# Side-chain swaps in a minibinder against a HicB-like antitoxin

The starting design is an 85-residue, three-helix minibinder that lays its first and third helices against a bacterial HicB-like antitoxin domain-containing protein.

Target sequence: MKTLNDYMAMSYRMEIVEDKDEGGFVVSYPDLPGCITCGETVESAVANALDAKKAWLEAALEDGVEIHEPDSLEDYSGQFKLRIPRSLHRSLAEHSQREGISMNQYCVYLLSRNDAVFSK

Starting design: SRPLWPALVKLANIERGYRNERLRKQAAGEPVDLEGILREFRRDFERIYAELLEPLAGDPALQAESKEIAEFSHKVAVRMLRNLQ

Modelled complex:
Amino acid sequence: MKTLNDYMAMSYRMEIVEDKDEGGFVVSYPDLPGCITCGETVESAVANALDAKKAWLEAALEDGVEIHEPDSLEDYSGQFKLRIPRSLHRSLAEHSQREGISMNQYCVYLLSRNDAVFSK
Amino acid sequence: SRPLWPALVKLANIERGYRNERLRKQAAGEPVDLEGILREFRRDFERIYAELLEPLAGDPALQAESKEIAEFSHKVAVRMLRNLQ
């Protein structure tokens, strides 16, 4: 059973957004649902967010609510197996050859471009 | 998207208003009616929450999940308000 201090030591990412309507900055922890606060400056909003993180974790431990741990790149090798139609395989081979790069590099380009388009 | 986001931002800004008022009174040596502040904050939360739930009426599971997140966010904000010194 992890303690408050264990969770406080984990690297939960912050998201900071300027609030153009009310002024100031809104800070949230995406991996801690409903953990959100704000402040007049980036500095004060971040300080309030650290308090909010602690309060969120205290309440979650008190209530027995599941606490998700933050994602870590150490959990990802960067490799996976993808099965594709034979015609797509041929197309990717042809296009990468024309571009003078490996098929892997061409795929990385396509995936990165399209993943960025859908990441918002 | 995040369907709760507008409501949670609104709640955070309302909590900031109450936090600032409490801090102003403490700095001025004025009495602070914390329980009165928390009752008013709960009333504001209920208003925002009702607005949140109305569009979700056709999806009971989403409505229940949204309720849980919103109530937890309110509990966190109340804890923060109580912890001001």
């Amino acid at each position: 059973m992890k303690t408050l201090n264990d969770y406080m030591a984990m690297s939960y990412r912050m998201e900071i957004v300027e609030d153009k309507d009310e002024g100031g900055f809104v800070v949230s922890y995406p991996d801690l649902p409903g953990c959100i606060t704000c402040g007049e400056t980036v500095e004060s909003a971040v300080a309030n967010a650290l308090d909010a993180k602690k309060a969120w974790l205290e309440a979650a431990l008190e209530d027995g609510v599941e606490i998700h741990e933050p994602d870590s790149l150490e959990d990802y090798s960067g490799q996976f197996k993808l099965r594709i139609p034979r015609s797509l395989h041929r197309s990717l081979a042809e296009h990468s050859q024309r571009e003078g790069i490996s098929m892997n590099q061409y795929c990385v380009y396509l995936l990165s471009r399209n993943d960025a388009v859908f990441s918002k | 998207s995040r369907p709760l986001w507008p409501a949670l931002v609104k709640l955070a800004n309302i909590e900031r208003g109450y936090r600032n008022e409490r801090l102003r009174k403490q700095a001025a040596g004025e009495p602070v009616d914390l329980e009165g502040i928390l009752r008013e904050f709960r009333r504001d939360f209920e208003r925002i929450y009702a607005e949140l739930l109305e569009p979700l009426a056709g999806d009971p599971a989403l409505q229940a999940e949204s309720k849980e997140i919103a109530e937890f966010s309110h509990k966190v904000a109340v804890r923060m308000l109580r912890n001001l010194q």

Helix 1 lies across the target's strands, where binder residues W5, L8, V9 and A12 cover a patch formed by V26, S28, I36 and T37. Further along, binder N13, R16, R19 and N20 supply hydrogen bonds. Helix 3 meets a target loop at P33 and G34 and follows the target helix from D51 to D63, combining nonpolar contacts with salt bridges. All structures and effects on binding described here are computed predictions, not laboratory measurements.

## Trial 1: M80G

With M80G in helix 3, binding is expected to decrease relative to the starting design. Methionine rests against target D51 and A52, whereas glycine makes no lasting contact, and binder R79 loses its salt bridge to target E58. Both the missing side chain and glycine's poor fit to helices may contribute. M80 stays.

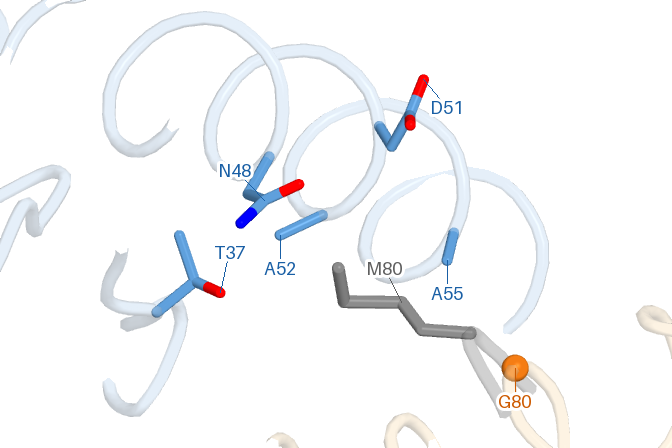
M80G near target D51, A52 and A55, with the old side chain in gray, the new one in orange and target residues in blue. Here and below, any dashes link polar atoms that lie close in one sampled model; only those that persist from model to model count as bonds in the text.

## Trial 2: N13M and R79Y

Consider N13M with R79Y, a pair predicted to worsen binding greatly. Beforehand, binder N13 hydrogen-bonds to target D19, and binder R79 forms salt bridges with target E58 and E62. The variant cannot be placed reliably, so its contacts are unknown. Losing partners for these acidic residues is a plausible cause, but neither swap can be singled out, and both are dropped.

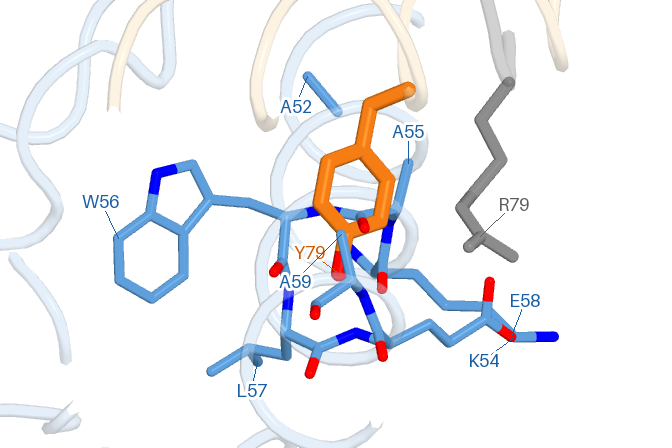
R79Y, with the variant laid onto the earlier design's pose, near target A55, E58 and A59.

## Trial 3: K67L

Introduce K67L in helix 3, and the result is a predicted improvement in binding. Neither lysine nor leucine keeps contact with the target, so the contacts do not explain the gain. The swap is carried forward.

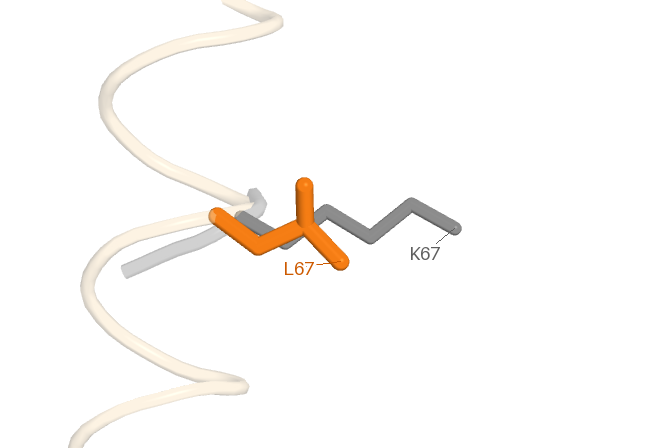
K67L, with no target residue close enough to be drawn.

## Trial 4: I14A and R22I

Once I14A and R22I are made in helix 1, binding is expected to increase greatly over the best design so far. Neither position engages the target before or after. An effect on the binder's own fold is possible, though the share of each swap is unknown. Both are kept alongside K67L.

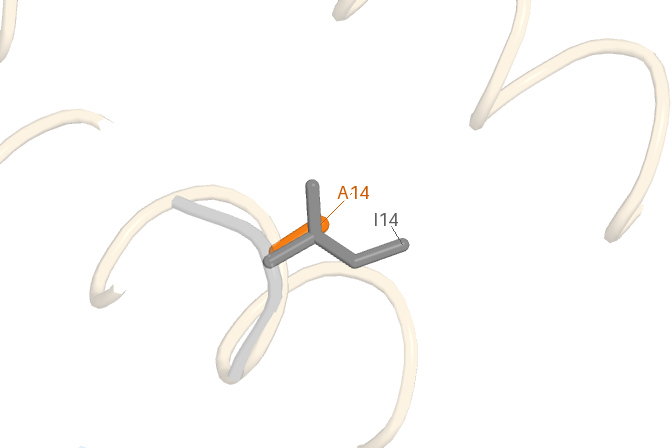
I14A, with no target residue within drawing range.

## Trial 5: M80R

Consider M80R, which is predicted to leave binding about the same. Arginine keeps methionine's contact with target A52, reaches A55, forms a salt bridge with D51 and hydrogen-bonds to T37 and the backbone of N48. The cost of taking a flexible, charged group out of water may offset these additions. Methionine is retained.

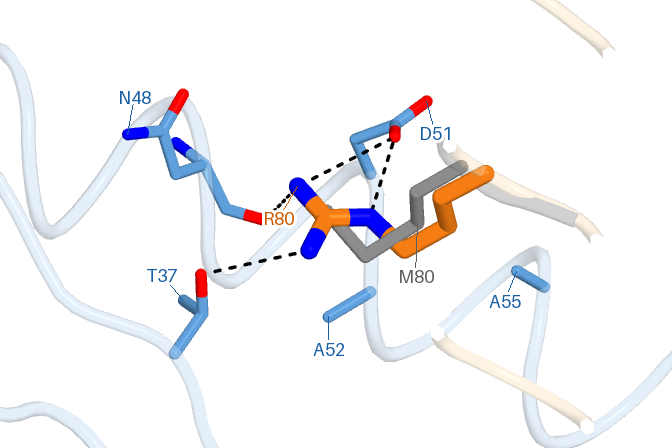
M80R among target T37, N48, D51, A52 and A55.

## Trial 6: I69T

Introducing I69T in helix 3 brings a decline in predicted binding. Both side chains lie against target P33, but the smaller, more polar threonine probably suits the nonpolar proline ring less well. Isoleucine stays.

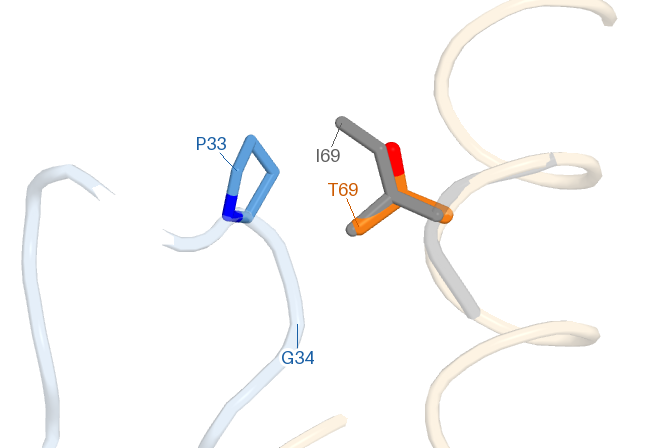
I69T beside target P33 and G34.

## Trial 7: S1V and V9D

With S1V and V9D, binding is expected to fall far below that of the best design so far. At the binder's tip, S1V removes only a glancing contact with target K120. In helix 1, V9D gives up nonpolar contact with target V26 and puts a negative charge near target D19. This makes V9D the likelier cause, although it is not tested alone. Neither is kept.

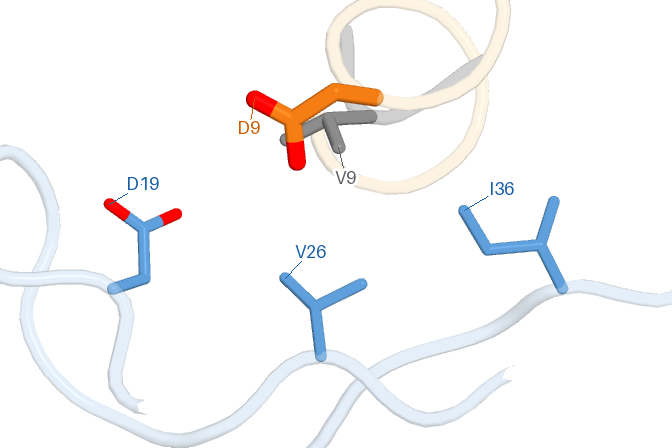
V9D near target D19, V26 and I36.

## Trial 8: N13G

Consider N13G in helix 1, which worsens modelled binding. The hydrogen bond to target D19 and the contact with E22 vanish, and glycine only grazes target C38. Binder R16 also loses its hold on target G39. Having no side chain here may leave a gap or loosen the helix, and the swap is dropped.

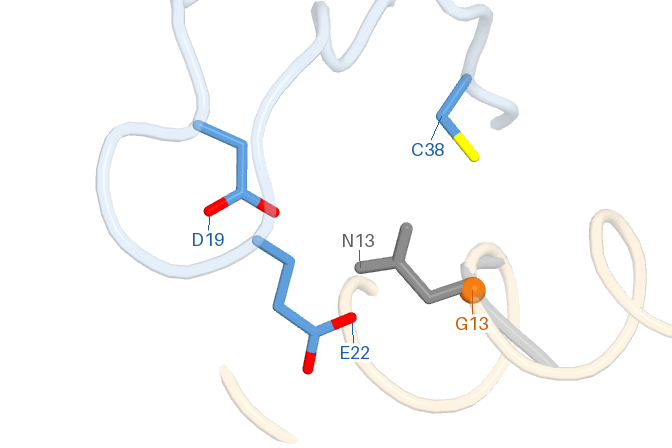
N13G near target D19, E22 and C38.

## Trial 9: P55A

Introduce P55A in the binder's helix 2, and predicted binding improves. Neither residue has a stable contact with the target. Proline interrupts a helix's backbone hydrogen bonds while alanine accommodates them, so a steadier binder fold is a reasonable inference. P55A joins the best design so far.

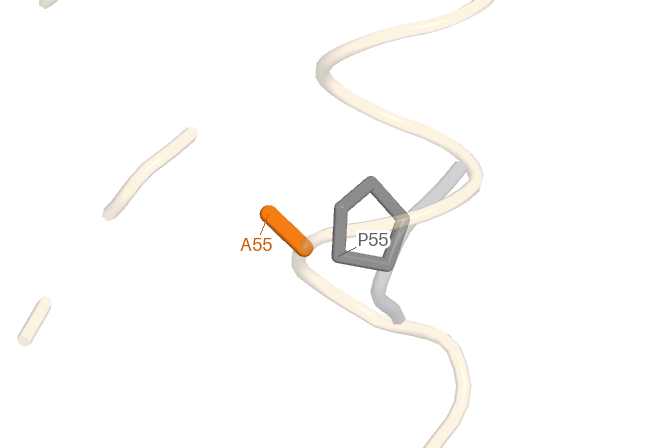
Binder swap P55A, with no target residue near enough to show.

## Trial 10: E15I and R79Y

Once the binder carries E15I and R79Y, binding is expected to decrease sharply. In helix 1, isoleucine loses the hydrogen bond that binder E15 makes to target T37. In helix 3, tyrosine still lies against target A55 and E58 and hydrogen-bonds to the latter, but the salt bridges to E58 and E62 are gone. Both variants containing R79Y fare badly, which suggests that the charge matters without isolating it. The pair is discarded.

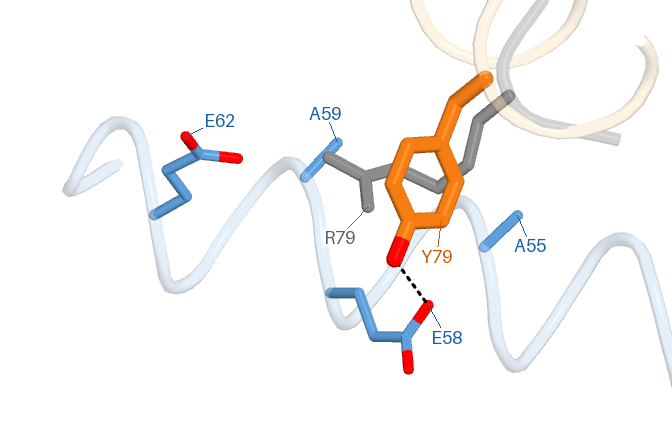
R79Y beside target A55, E58, A59 and E62.

## Trial 11: N13F and M80L

Consider N13F with M80L, which leaves computed binding roughly level. Phenylalanine exchanges the hydrogen bond to target D19 for contact across D19, E22, V26 and C38, while binder R16 loses its bond to the target's G39 backbone. Leucine preserves methionine's contacts with target D51 and A52 and adds A55. The swaps may each be tolerated or may cancel, and neither is adopted.

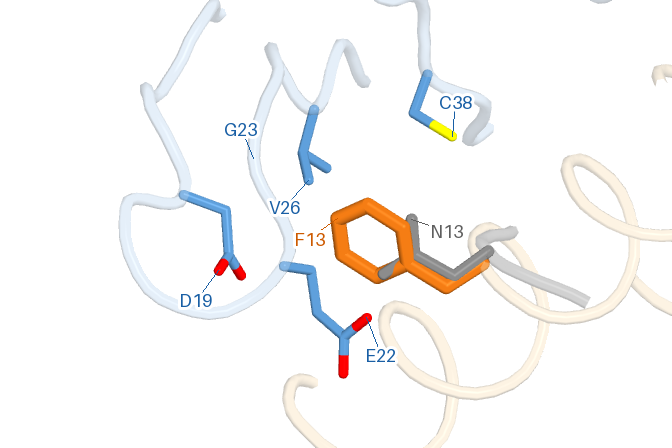
N13F among target D19, E22, V26 and C38.

## Trial 12: F72Y

Introduce F72Y in helix 3, and a predicted decline in binding follows. Phenylalanine sits against target W56, A59 and A60. Tyrosine keeps much of this contact and hydrogen-bonds to target D63 and the backbones of A59 and A60, but binder S73 loses its bond to the target's G34 backbone. Fitting a hydroxyl into this largely nonpolar site may shift the helix and cost more than it returns. F72 stays.

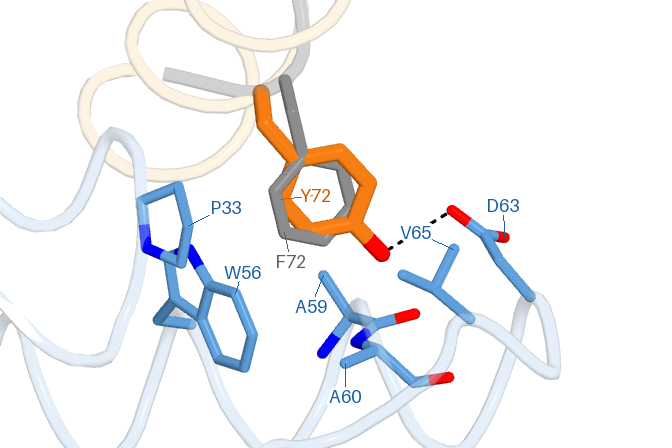
F72Y among target W56, A59, A60 and D63.

## Trial 13: L8V and E15P

With L8V and E15P in helix 1, binding is expected to drop steeply. Valine still touches target I36, but proline loses the bond to target T37. Binder W5 moves from target S28 and I36 toward V17, and binder R16 loses its bond to the target's G39 backbone. These scattered changes fit a helix distorted by proline, though the shorter valine may contribute. Neither is carried forward.

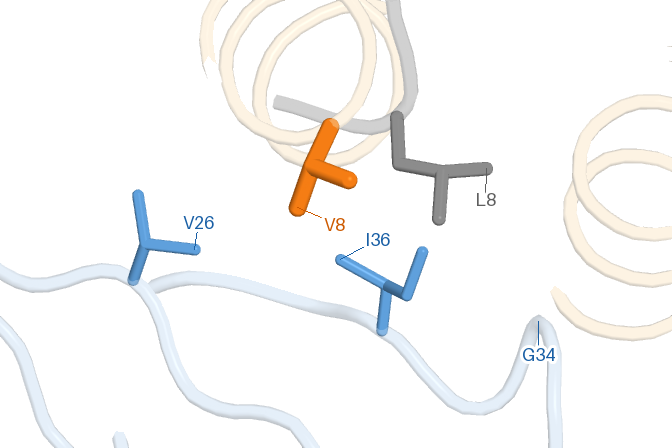
L8V near target V26, G34 and I36.

## Trial 14: Y49H

Consider Y49H in helix 2, which is predicted to make little difference to binding. Neither ring makes a persistent contact with the target, consistent with the level result. Tyrosine remains.

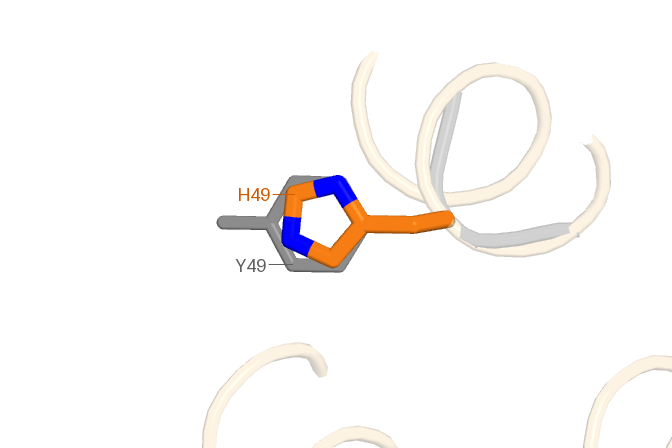
Y49H, with no target residue close enough to appear.

## Trial 15: W5Q

Introducing W5Q in helix 1 gives no appreciable shift in predicted binding. Tryptophan spans target V26, S28 and I36, whereas glutamine merely brushes I36. The large ring apparently contributes less than its footprint suggests. The best design so far keeps W5.

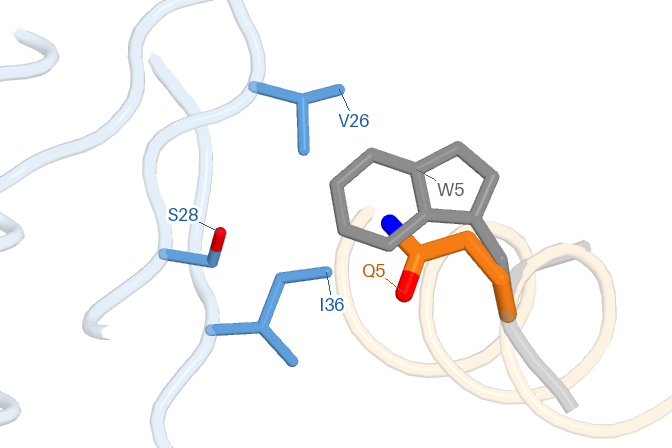
W5Q beside target V26, S28 and I36.

## Trial 16: N13V

Once N13V is made, binding is expected to stay about level with the best design so far. Valine keeps contact with target E22 but cannot hydrogen-bond to D19. The bonds from binder E15 to target T37 and from binder R16 to target G39 also lapse. Set against N13G, this suggests that having a side chain here matters more than these bonds. N13 is retained.

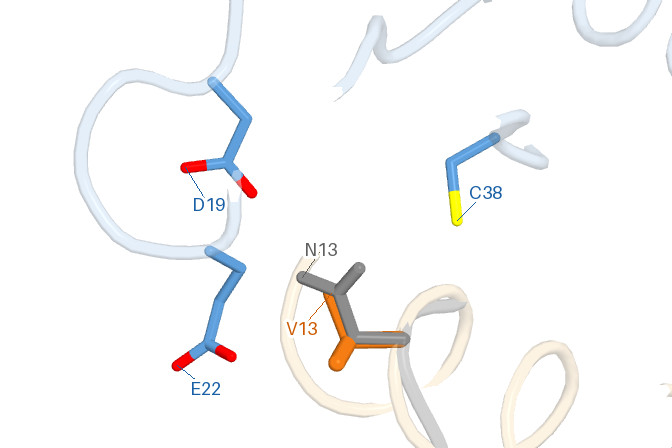
N13V near target D19, E22 and C38.

## Trial 17: A70F

Consider A70F, which leaves modelled binding essentially unchanged. Although the position lies in helix 3, neither residue engages the target, and the bond from binder E15 to target T37 is again lost without evident cost. The swap is not adopted.

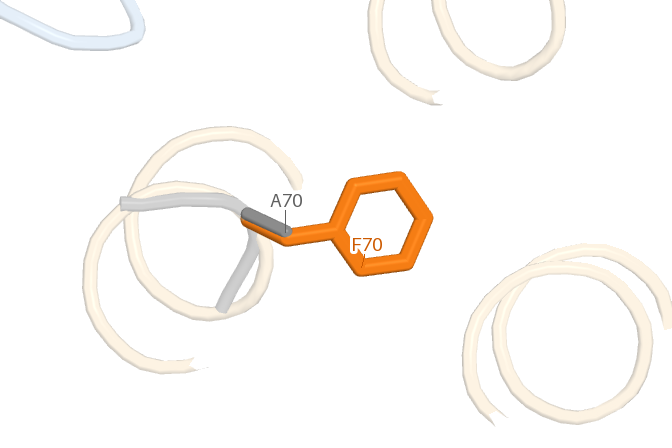
A70F, with no target residue near enough to be drawn.

## Trial 18: N20L

Introduce N20L in helix 1, and predicted binding holds about steady. Asparagine's hydrogen bond to target E40 gives way to a faint contact. That bond may be worth little because water can satisfy the glutamate instead. N20 stays.

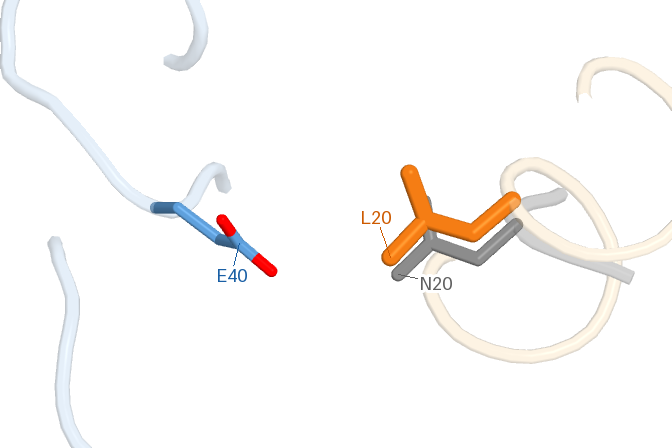
N20L beside target E40.

## The final design and what the target wants

The best design overall comes from trial 9. It carries I14A, R22I, P55A and K67L, has a confidently modelled interface and is predicted to bind far better than the start.

Final design: SRPLWPALVKLANAERGYRNEILRKQAAGEPVDLEGILREFRRDFERIYAELLEALAGDPALQAESLEIAEFSHKVAVRMLRNLQ

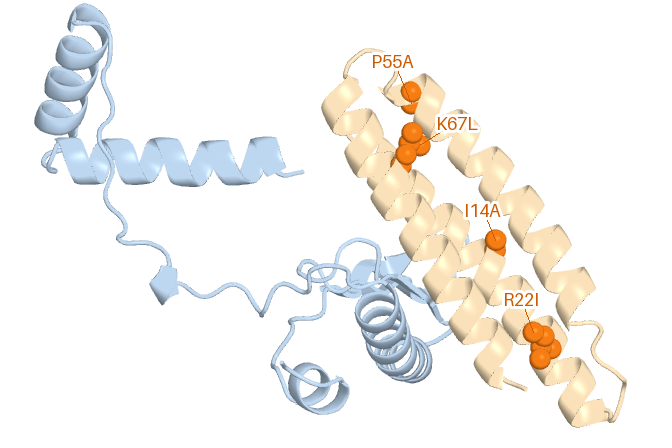
The final complex, with the target in pale blue, the binder in pale orange and the side chains that differ from the start as orange spheres.

None of the retained swaps makes a lasting contact with the target, so the predictions appear to reward changes to the framework behind the interface.

On helix 1, they favor nonpolar side chains at binder positions 8, 9 and 12 over target V26, I36 and T37, although the evidence comes from contacts and paired swaps. Position 13 appears to need a side chain, with valine serving about as well as asparagine. Binder R16 and R19 also meet the target but are untested, while the W5 ring and the hydrogen bonds of binder E15 and N20 seem dispensable.

On helix 3, the predictions favor isoleucine at 69 against target P33, phenylalanine at 72 against target W56, A59 and A60, and probably arginine at 79 facing target E58 and E62. Position 80 suits a substantial side chain beside target D51 and A52, whether methionine or arginine. Binder S73, K75 and V76 complete this face but are not varied.

The predictions disfavor glycine at binder positions 13 and 80, threonine at 69 and tyrosine at 72. With less certainty, since these swaps come in pairs, they also argue against proline in the middle of helix 1, an acidic residue at 9 near target D19, and loss of the positive charge at 79.